# Fitting a Helical Minibinder to the Copper Chaperone PCu(A)C

A surface that mixes oily and charged groups poses a chemical problem. Covering nonpolar side chains is generally favorable, but covering a charge strips away water that the binder must somehow replace. The site considered here, on the copper chaperone PCu(A)C from Betaproteobacteria, is such a surface: its strands and loops set methionines and aromatic rings among arginines and other polar groups.

The target sequence is: MISIQRLKLCGLLFTLFCAGAAQAQTVTVRDAWIRGTVQGQSATGAFMELTAKAHARLVAASSPVAGVAEVHNMRMENGVMRMFPVAGIDIPAGRSVKLASGGYHVMLMQLQKPLNAGDKVPLSLTFELADKKRETVELSVEVRDVRGQPVKSHHGH

The starting binder, a helical protein of 90 residues, is: QNLEYYVFAAMDFMADLADAYEENGSFEPSDDEIKAFIKQMEEMFKNSSDDEIKQEFENLEEFLEALGNPEFYKAMREIMAEIFEKRRSQ

In silico complex, binder last:
Amino acid sequence: MISIQRLKLCGLLFTLFCAGAAQAQTVTVRDAWIRGTVQGQSATGAFMELTAKAHARLVAASSPVAGVAEVHNMRMENGVMRMFPVAGIDIPAGRSVKLASGGYHVMLMQLQKPLNAGDKVPLSLTFELADKKRETVELSVEVRDVRGQPVKSHHGH
Amino acid sequence: QNLEYYVFAAMDFMADLADAYEENGSFEPSDDEIKAFIKQMEEMFKNSSDDEIKQEFENLEEFLEALGNPEFYKAMREIMAEIFEKRRSQ
Repeated sequence: MISIQRLKLCGLLFTLFCAGAAQAQTVTVRDAWIRGTVQGQSATGAFMELTAKAHARLVAASSPVAGVAEVHNMRMENGVMRMFPVAGIDIPAGRSVKLASGGYHVMLMQLQKPLNAGDKVPLSLTFELADKKRETVELSVEVRDVRGQPVKSHHGH
Repeated sequence: QNLEYYVFAAMDFMADLADAYEENGSFEPSDDEIKAFIKQMEEMFKNSSDDEIKQEFENLEEFLEALGNPEFYKAMREIMAEIFEKRRSQ
């Protein structure tokens, strides 16, 4: 009788400690958004601002709406806008790194259906820390219109 | 996959041009912007089938219309049509 009650109490305390430890985050994500798509469009981009308490590297992304997600850069080369995958994006300690149109971004590919402005899309980001450990940030990301404007109407609700 | 990269780059470029058009009040892309867009579209054609290119032109046209500016849509569609016809005449 006494040993059963002790086991239940230990399990409760362990659960509380685990919940408290889960709040430590190295990387903060701000202003995350996804460009909306038209019918038949199979790819889009996710954009955001990343700040890290300690040096981190964005190395992977995933979302249930995309069959493939890649970390990319884009720049003008020889008069052509070129896009290419990168192994990761370095985020120096205490610095802000912007993933924006015309530069670094998360490419979402093999979309099965349109992403409409105002939708909320799950996005998982994986960071590699200086000690080679990995930290995952889970987001609910707003889809903006094709212009990158959030859904807000001046003509009505 | 290669096609998805080019389509994304073209759409990102179109969105940037639409913003510039609204800021300036007219569609006046520089010669370098037009050359970059033409090169972007030519790179997309390089190893794609005619069916793939036709489908992606339709997707780009829908995206262009969704940018929400009729005069910009008309101007950019004319450029795209000329590029498509140039490929067919090779």

All structures here are computed, and every effect on binding is an estimate that no experiment has tested. Each mutant is made from the current lead, the best design up to that point, and is judged against it.

## Helix 1 and the polar margins of the site

The first mutant, Ala15→Glu/Ala36→Gly, is predicted to bind more weakly than the starting design. In binder helix 1, Ala15 only grazes the target's Arg35 and Val146, whereas glutamate forms a salt bridge with Arg35 and rests against Arg147. In helix 2, position 36 brushes target Gly79 with either residue. The salt bridge may fail to repay the cost of dehydrating a charge, especially as binder Phe63 loses its contact with target Arg35. Glycine may also loosen helix 2, and the two effects cannot be separated.

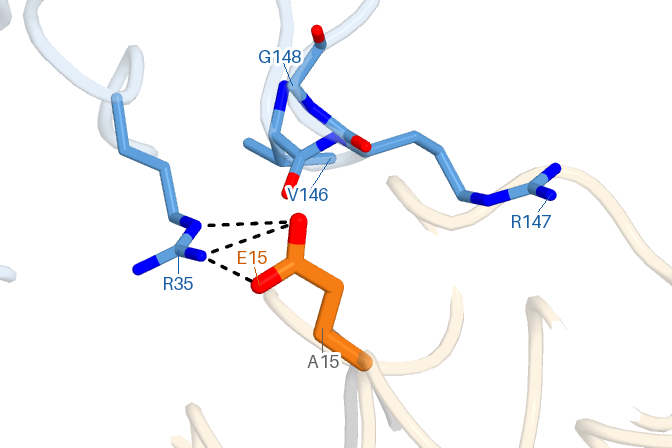
Ala15→Glu is shown near target Arg35, Val146 and Arg147, with the old side chain in gray, the new one in orange and target residues in blue. Only one of the repeated predictions is pictured each time, with dashes for its possible hydrogen bonds; the discussion ignores those that don't recur across predictions.

Glu4→Pro is predicted to diminish binding severely. The original glutamate, early in helix 1, hydrogen-bonds to target Ser42 and lies against target Met109; the mutant cannot be placed reliably on the target. Proline cannot supply that hydrogen bond, and its ring constrains the backbone, so it may also distort the start of the helix.

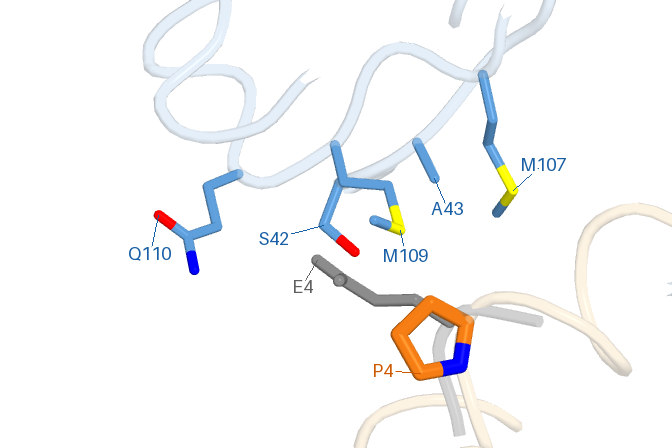
Glu4→Pro is shown with target Ser42, Ala43 and Met109.

Tyr5→Phe/Asp19→Glu leaves predicted binding about the same and is not kept. Binder Tyr5 hydrogen-bonds to the target's Glu70 and contacts its His72, Met83, Pro85 and Met109. Phenylalanine, lacking the hydroxyl, retains only His72, Met83 and Met109. Farther along helix 1, Asp19 forms a salt bridge with target Arg147, while the longer glutamate finds no lasting partner. Both polar links appear dispensable, unless the replacements offset each other.

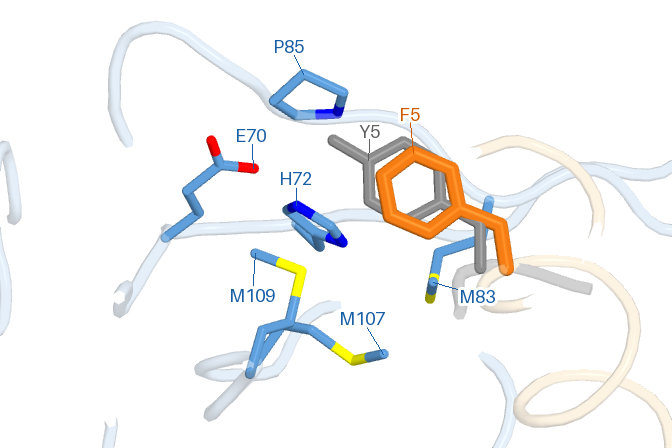
Tyr5→Phe is shown among target Glu70, His72, Met83, Pro85 and Met109.

With Gln1→Asp/Leu67→Lys, the design is far less likely to bind, by the model. Binder Gln1 has no stable contact at this stage, while Leu67 in helix 3 lies against target Val146 and Arg147. The mutant yields no trustworthy bound arrangement. Repulsion between the new lysine and target Arg147 is a plausible cause, although a contribution from Asp1 cannot be excluded. The starting design remains the current lead.

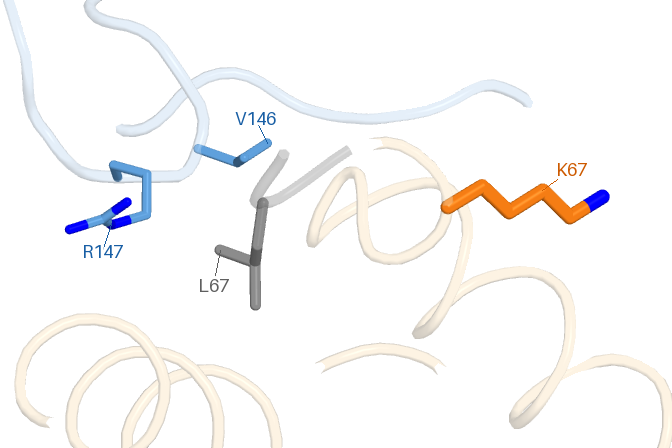
Leu67→Lys is overlaid on the earlier design's pose, beside target Val146 and Arg147.

## Helix 1 across the target's strands

Asp12→Phe is predicted to boost binding and gives a new lead. The aspartate forms a salt bridge with target Arg35 and hydrogen bonds to target Ser101 and the backbone of Gly102. Phenylalanine gives these up and settles against the target's Arg35, Phe47, Met74, Met83 and His105. Nearby, binder Phe8 shifts from target Thr44 and Gly45 toward Ala43, and binder Tyr5 loses contact with target Met83.

The likely explanation is that position 12 faces a largely nonpolar patch. An aromatic ring can cover the methionines and rings there without the dehydration penalty of a carboxylate. A residue with good polar partners can therefore still be worth replacing.

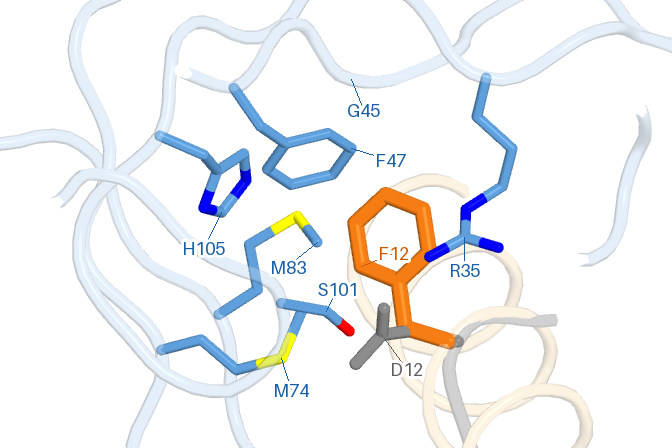
Asp12→Phe is shown with target Arg35, Phe47, Met74, Met83 and His105.

Tyr6→Phe underperforms the current lead in silico and is dropped. Both rings lie against target Arg82, but only tyrosine hydrogen-bonds to it. Although binder Phe12 gains a contact with target Met107, the result suggests that the hydroxyl is useful in this arrangement of the interface.

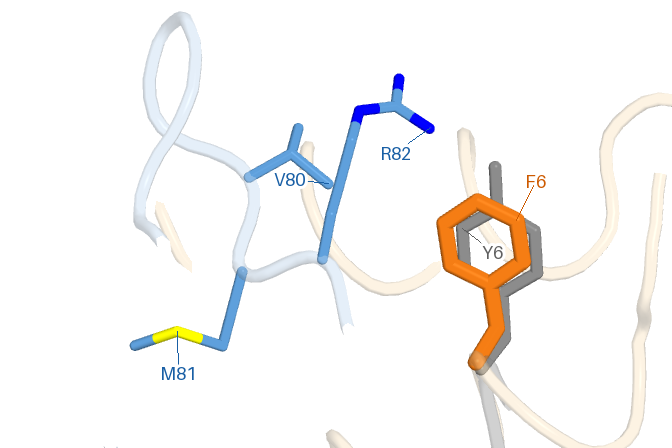
Tyr6→Phe is shown beside target Val80, Met81 and Arg82.

The mutant Phe8→Trp/Asn59→Ile is predicted to bind more tightly, and both replacements are carried forward. Tryptophan keeps the phenylalanine's contacts with target Ala43, Met83 and Met107 and extends to Met109. In helix 3, Asn59 only skims the target loop from Val38 to Gly40, whereas isoleucine sits against Gly40 and Gln41.

Elsewhere, binder Phe12 trades target Arg35 for Gly45 and Met107, and binder Tyr6 reaches target Val80. Binder Tyr5 leaves target Met109, and binder Asp19 loses its salt bridge with target Arg147. Broader nonpolar coverage probably outweighs these losses, but neither replacement can be credited alone.

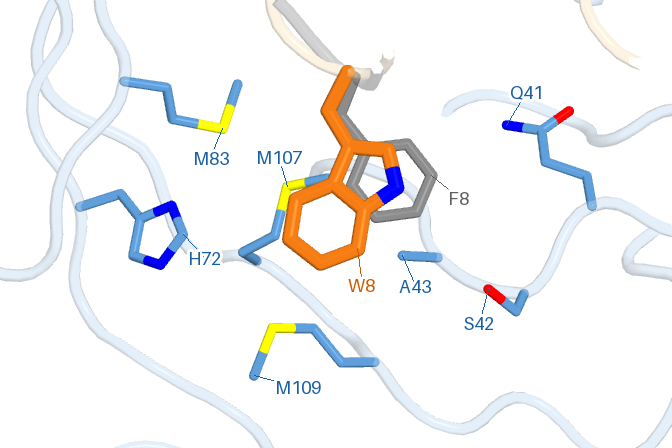
Phe8→Trp is shown with target Ala43, Met83, Met107 and Met109.

## The flanking contacts of helices 2 and 3

Met11→Arg/Ala66→Met is predicted to diminish binding sharply and is discarded. In the current lead, Met11 of helix 1 rests on target Gln41, and Ala66 of helix 3 on target Val146. The model finds no dependable placement for the mutant, so there are no new contacts to interpret. Methionine may be too bulky for the space that alanine occupies, or arginine may bring a poorly accommodated charge.

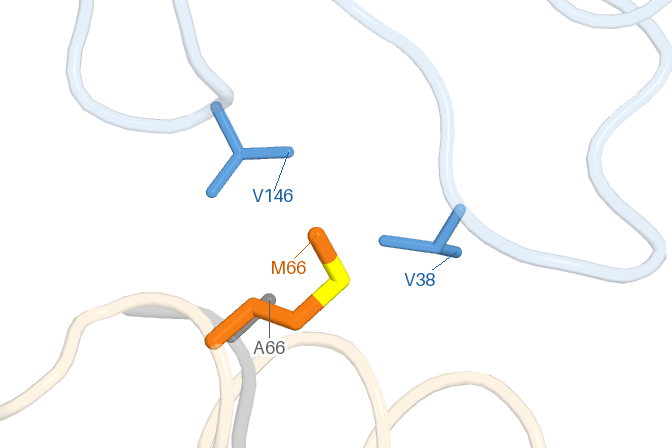
Ala66→Met is shown near target Val38 and Val146.

Ala36→Pro/Gln40→Asn, with both replacements in helix 2, outperforms the current lead in silico and takes its place. Where alanine makes only glancing contact with target Gly79, proline meets target Met76. Asn40 preserves the glutamine's hydrogen bond to the backbone of target Met81, though it no longer packs against that residue. Binder Tyr6 loses its packing with target Val80, and binder Asp19 a hydrogen bond to target Gln149. The proline ring may supply a useful nonpolar surface, or the shorter amide may hold its hydrogen bond with less loss of freedom; the gain belongs to the pair.

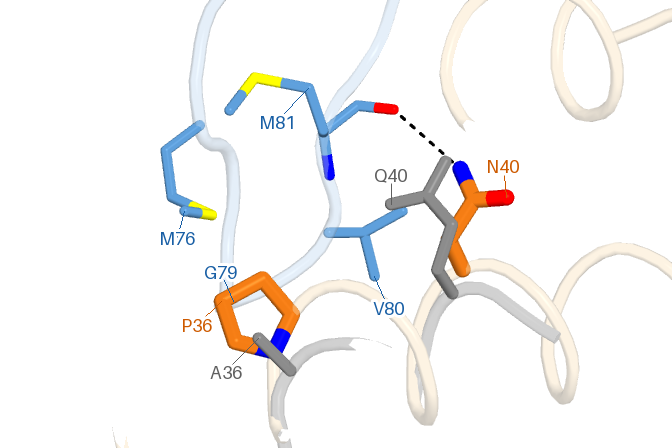
Ala36→Pro/Gln40→Asn is shown with target Met76, Gly79, Val80 and Met81.

Leu67→Gln makes little difference to predicted binding, so leucine stays. Glutamine gives up target Val146 but remains against target Arg147, and its backbone hydrogen-bonds to that arginine. Position 67 thus appears not to require a hydrocarbon side chain. If lysine caused the earlier setback, its positive charge is a likelier reason than the loss of leucine.

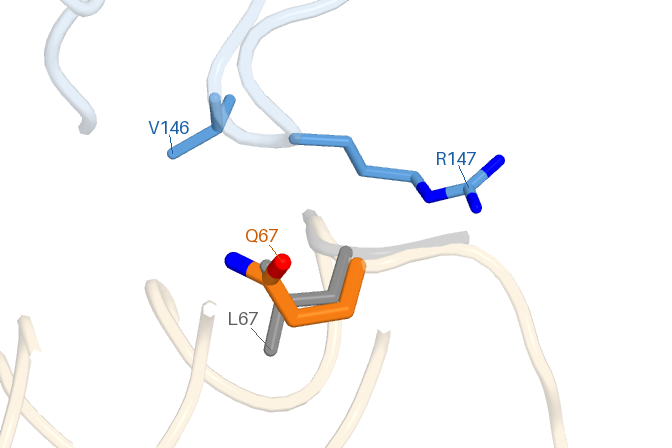
Leu67→Gln is shown against target Val146 and Arg147.

## Along the target strand from Val80 to Pro85

Tyr6→Gln performs about as well as the current lead in silico and is not adopted. By now binder Tyr6 only brushes target Val80 and Arg82, and glutamine makes no persistent contact. Binder Glu43 moves from target Val80 into a salt bridge with Arg82, while binder Tyr5 loses target Met83 and binder Asn40 loses its hydrogen bond to target Met81. The contrast with Tyr6→Phe probably reflects context, since the tyrosine no longer has a hydrogen bond to lose.

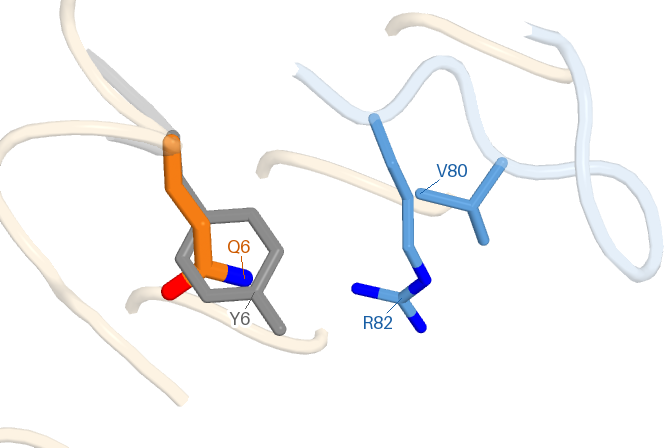
Tyr6→Gln is shown near target Val80 and Arg82.

After Tyr5→Arg, the design is about equally likely to bind, by the model, and tyrosine is retained. The tyrosine hydrogen-bonds to target Glu70 and contacts target His72, Met83, Phe84 and Pro85. Arginine instead forms a salt bridge with Glu70 and a hydrogen bond to His72, while binder Asn40 gains packing against target Met81. Polar interactions seem to compensate for the lost ring contacts.

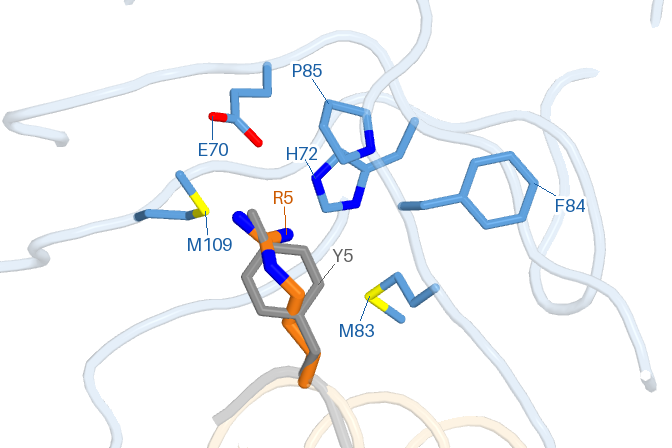
Tyr5→Arg is shown with target Glu70, His72, Met83, Phe84 and Pro85.

Phe13→Met is predicted to boost binding and joins the current lead. The phenylalanine in helix 1 scarcely reaches target Met81, whereas methionine nestles against it. The gain comes even though binder Tyr5 loses target Phe84 and binder Asn40 loses its hydrogen bond to the Met81 backbone. A flexible, unbranched side chain may adapt to this spot more readily than a rigid ring.

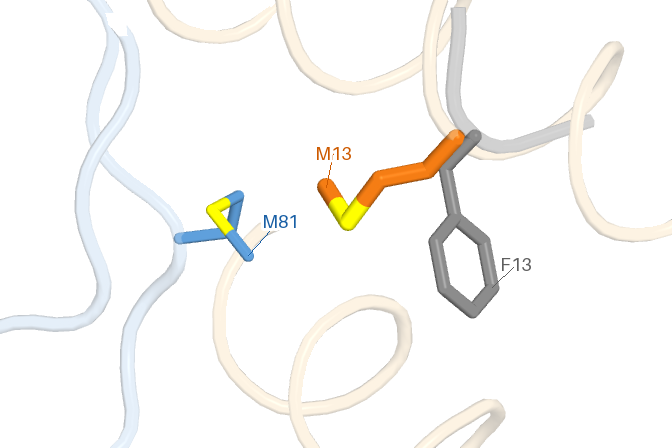
Phe13→Met is shown beside target Met81.

## The target's Gln41 loop and the body of the binder

Ile59→Val/Phe84→Tyr has no appreciable effect on predicted binding and is set aside. Valine keeps the isoleucine's contacts with target Gly40 and Gln41, suggesting that the smaller branched side chain suffices. Binder position 84, in helix 4, has no sustained contact with the target as either residue.

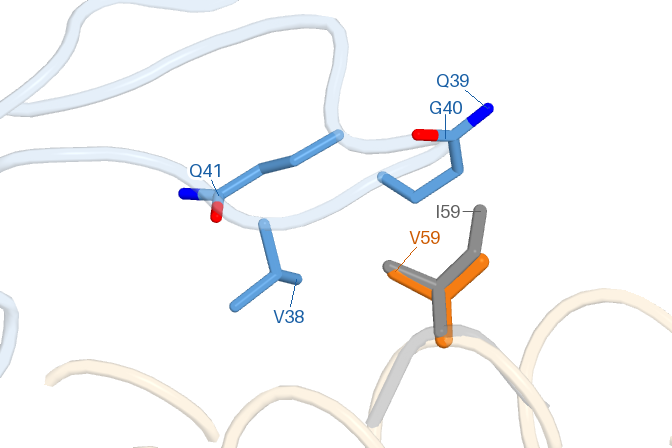
Ile59→Val is shown along the target loop from Val38 to Gln41.

Ile53→Val is essentially neutral in silico, leaving the current lead unchanged. Neither side chain at this helix 3 position engages the target, and the binder apparently tolerates the small loss of bulk.

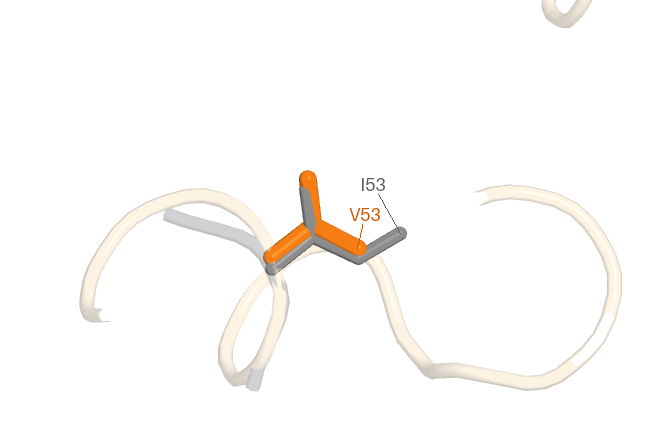
Ile53→Val is shown with no target residue close enough to be drawn.

The mutant Met11→Arg/Met13→Phe is predicted to bind more weakly and is not kept. Arginine lies against target Gln41 as Met11 does, and this time Phe13 does contact target Met81. Binder Tyr5, Tyr6 and Ala9 gain contacts, while binder Trp8 loses target His72 and binder Phe12 loses target Ser101. These shifts offer no clear explanation. The result agrees with the earlier preference for Met13, although arginine may share the blame. Because Arg11 permits a bound pose here, the severe effect of Met11→Arg/Ala66→Met may owe more to Met66 or to the combination.

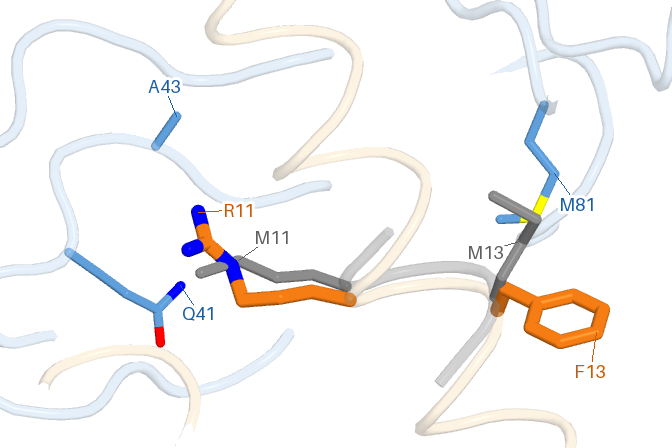
Met11→Arg/Met13→Phe is shown with target Gln41, Ala43 and Met81.

## The interface as a whole

The best design carries Phe8→Trp/Asp12→Phe/Phe13→Met/Ala36→Pro/Gln40→Asn/Asn59→Ile. It far outperforms the starting design in silico, and its interface is modeled with confidence.

Its sequence is: QNLEYYVWAAMFMMADLADAYEENGSFEPSDDEIKPFIKNMEEMFKNSSDDEIKQEFEILEEFLEALGNPEFYKAMREIMAEIFEKRRSQ

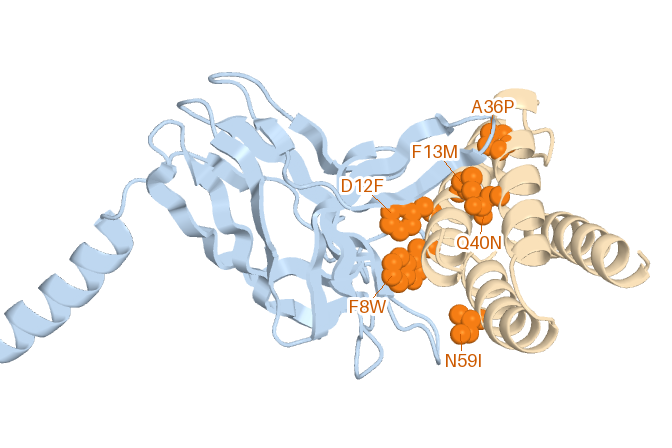
The final complex is shown with the target in pale blue, the binder in pale orange and the side chains that differ from the start as orange spheres.

The predictions favor a nonpolar face on helix 1 laid across the target's methionine-rich strands. At its center, binder Phe12 covers target Phe47, Met74, Met83, His105 and Met107, and binder Met13 meets target Met81. Both choices are supported by single replacements. Paired replacements support a large aromatic at binder position 8 reaching target Met109, a branched nonpolar residue at 59 against target Gly40 and Gln41, and proline at 36 beside target Met76, accompanied by Asn40.

Around this center the model allows more latitude. Binder position 5 accepts an aromatic ring or an arginine near target Glu70 and His72, and position 67 accepts leucine or glutamine. Binder Glu22 pairs with target Arg147, and binder Phe63 rests on target Arg35 and Val146, though neither is tested by replacement.

The predictions argue against proline at binder position 4 and against removing the Tyr6 hydroxyl while it bonds to target Arg82. With less certainty, because the evidence comes from paired replacements, they also disfavor bulk at 66, positive charge at 11 or 67, and glutamate at 15 combined with glycine at 36. Overall, they favor close nonpolar packing on the target's strands over added salt bridges.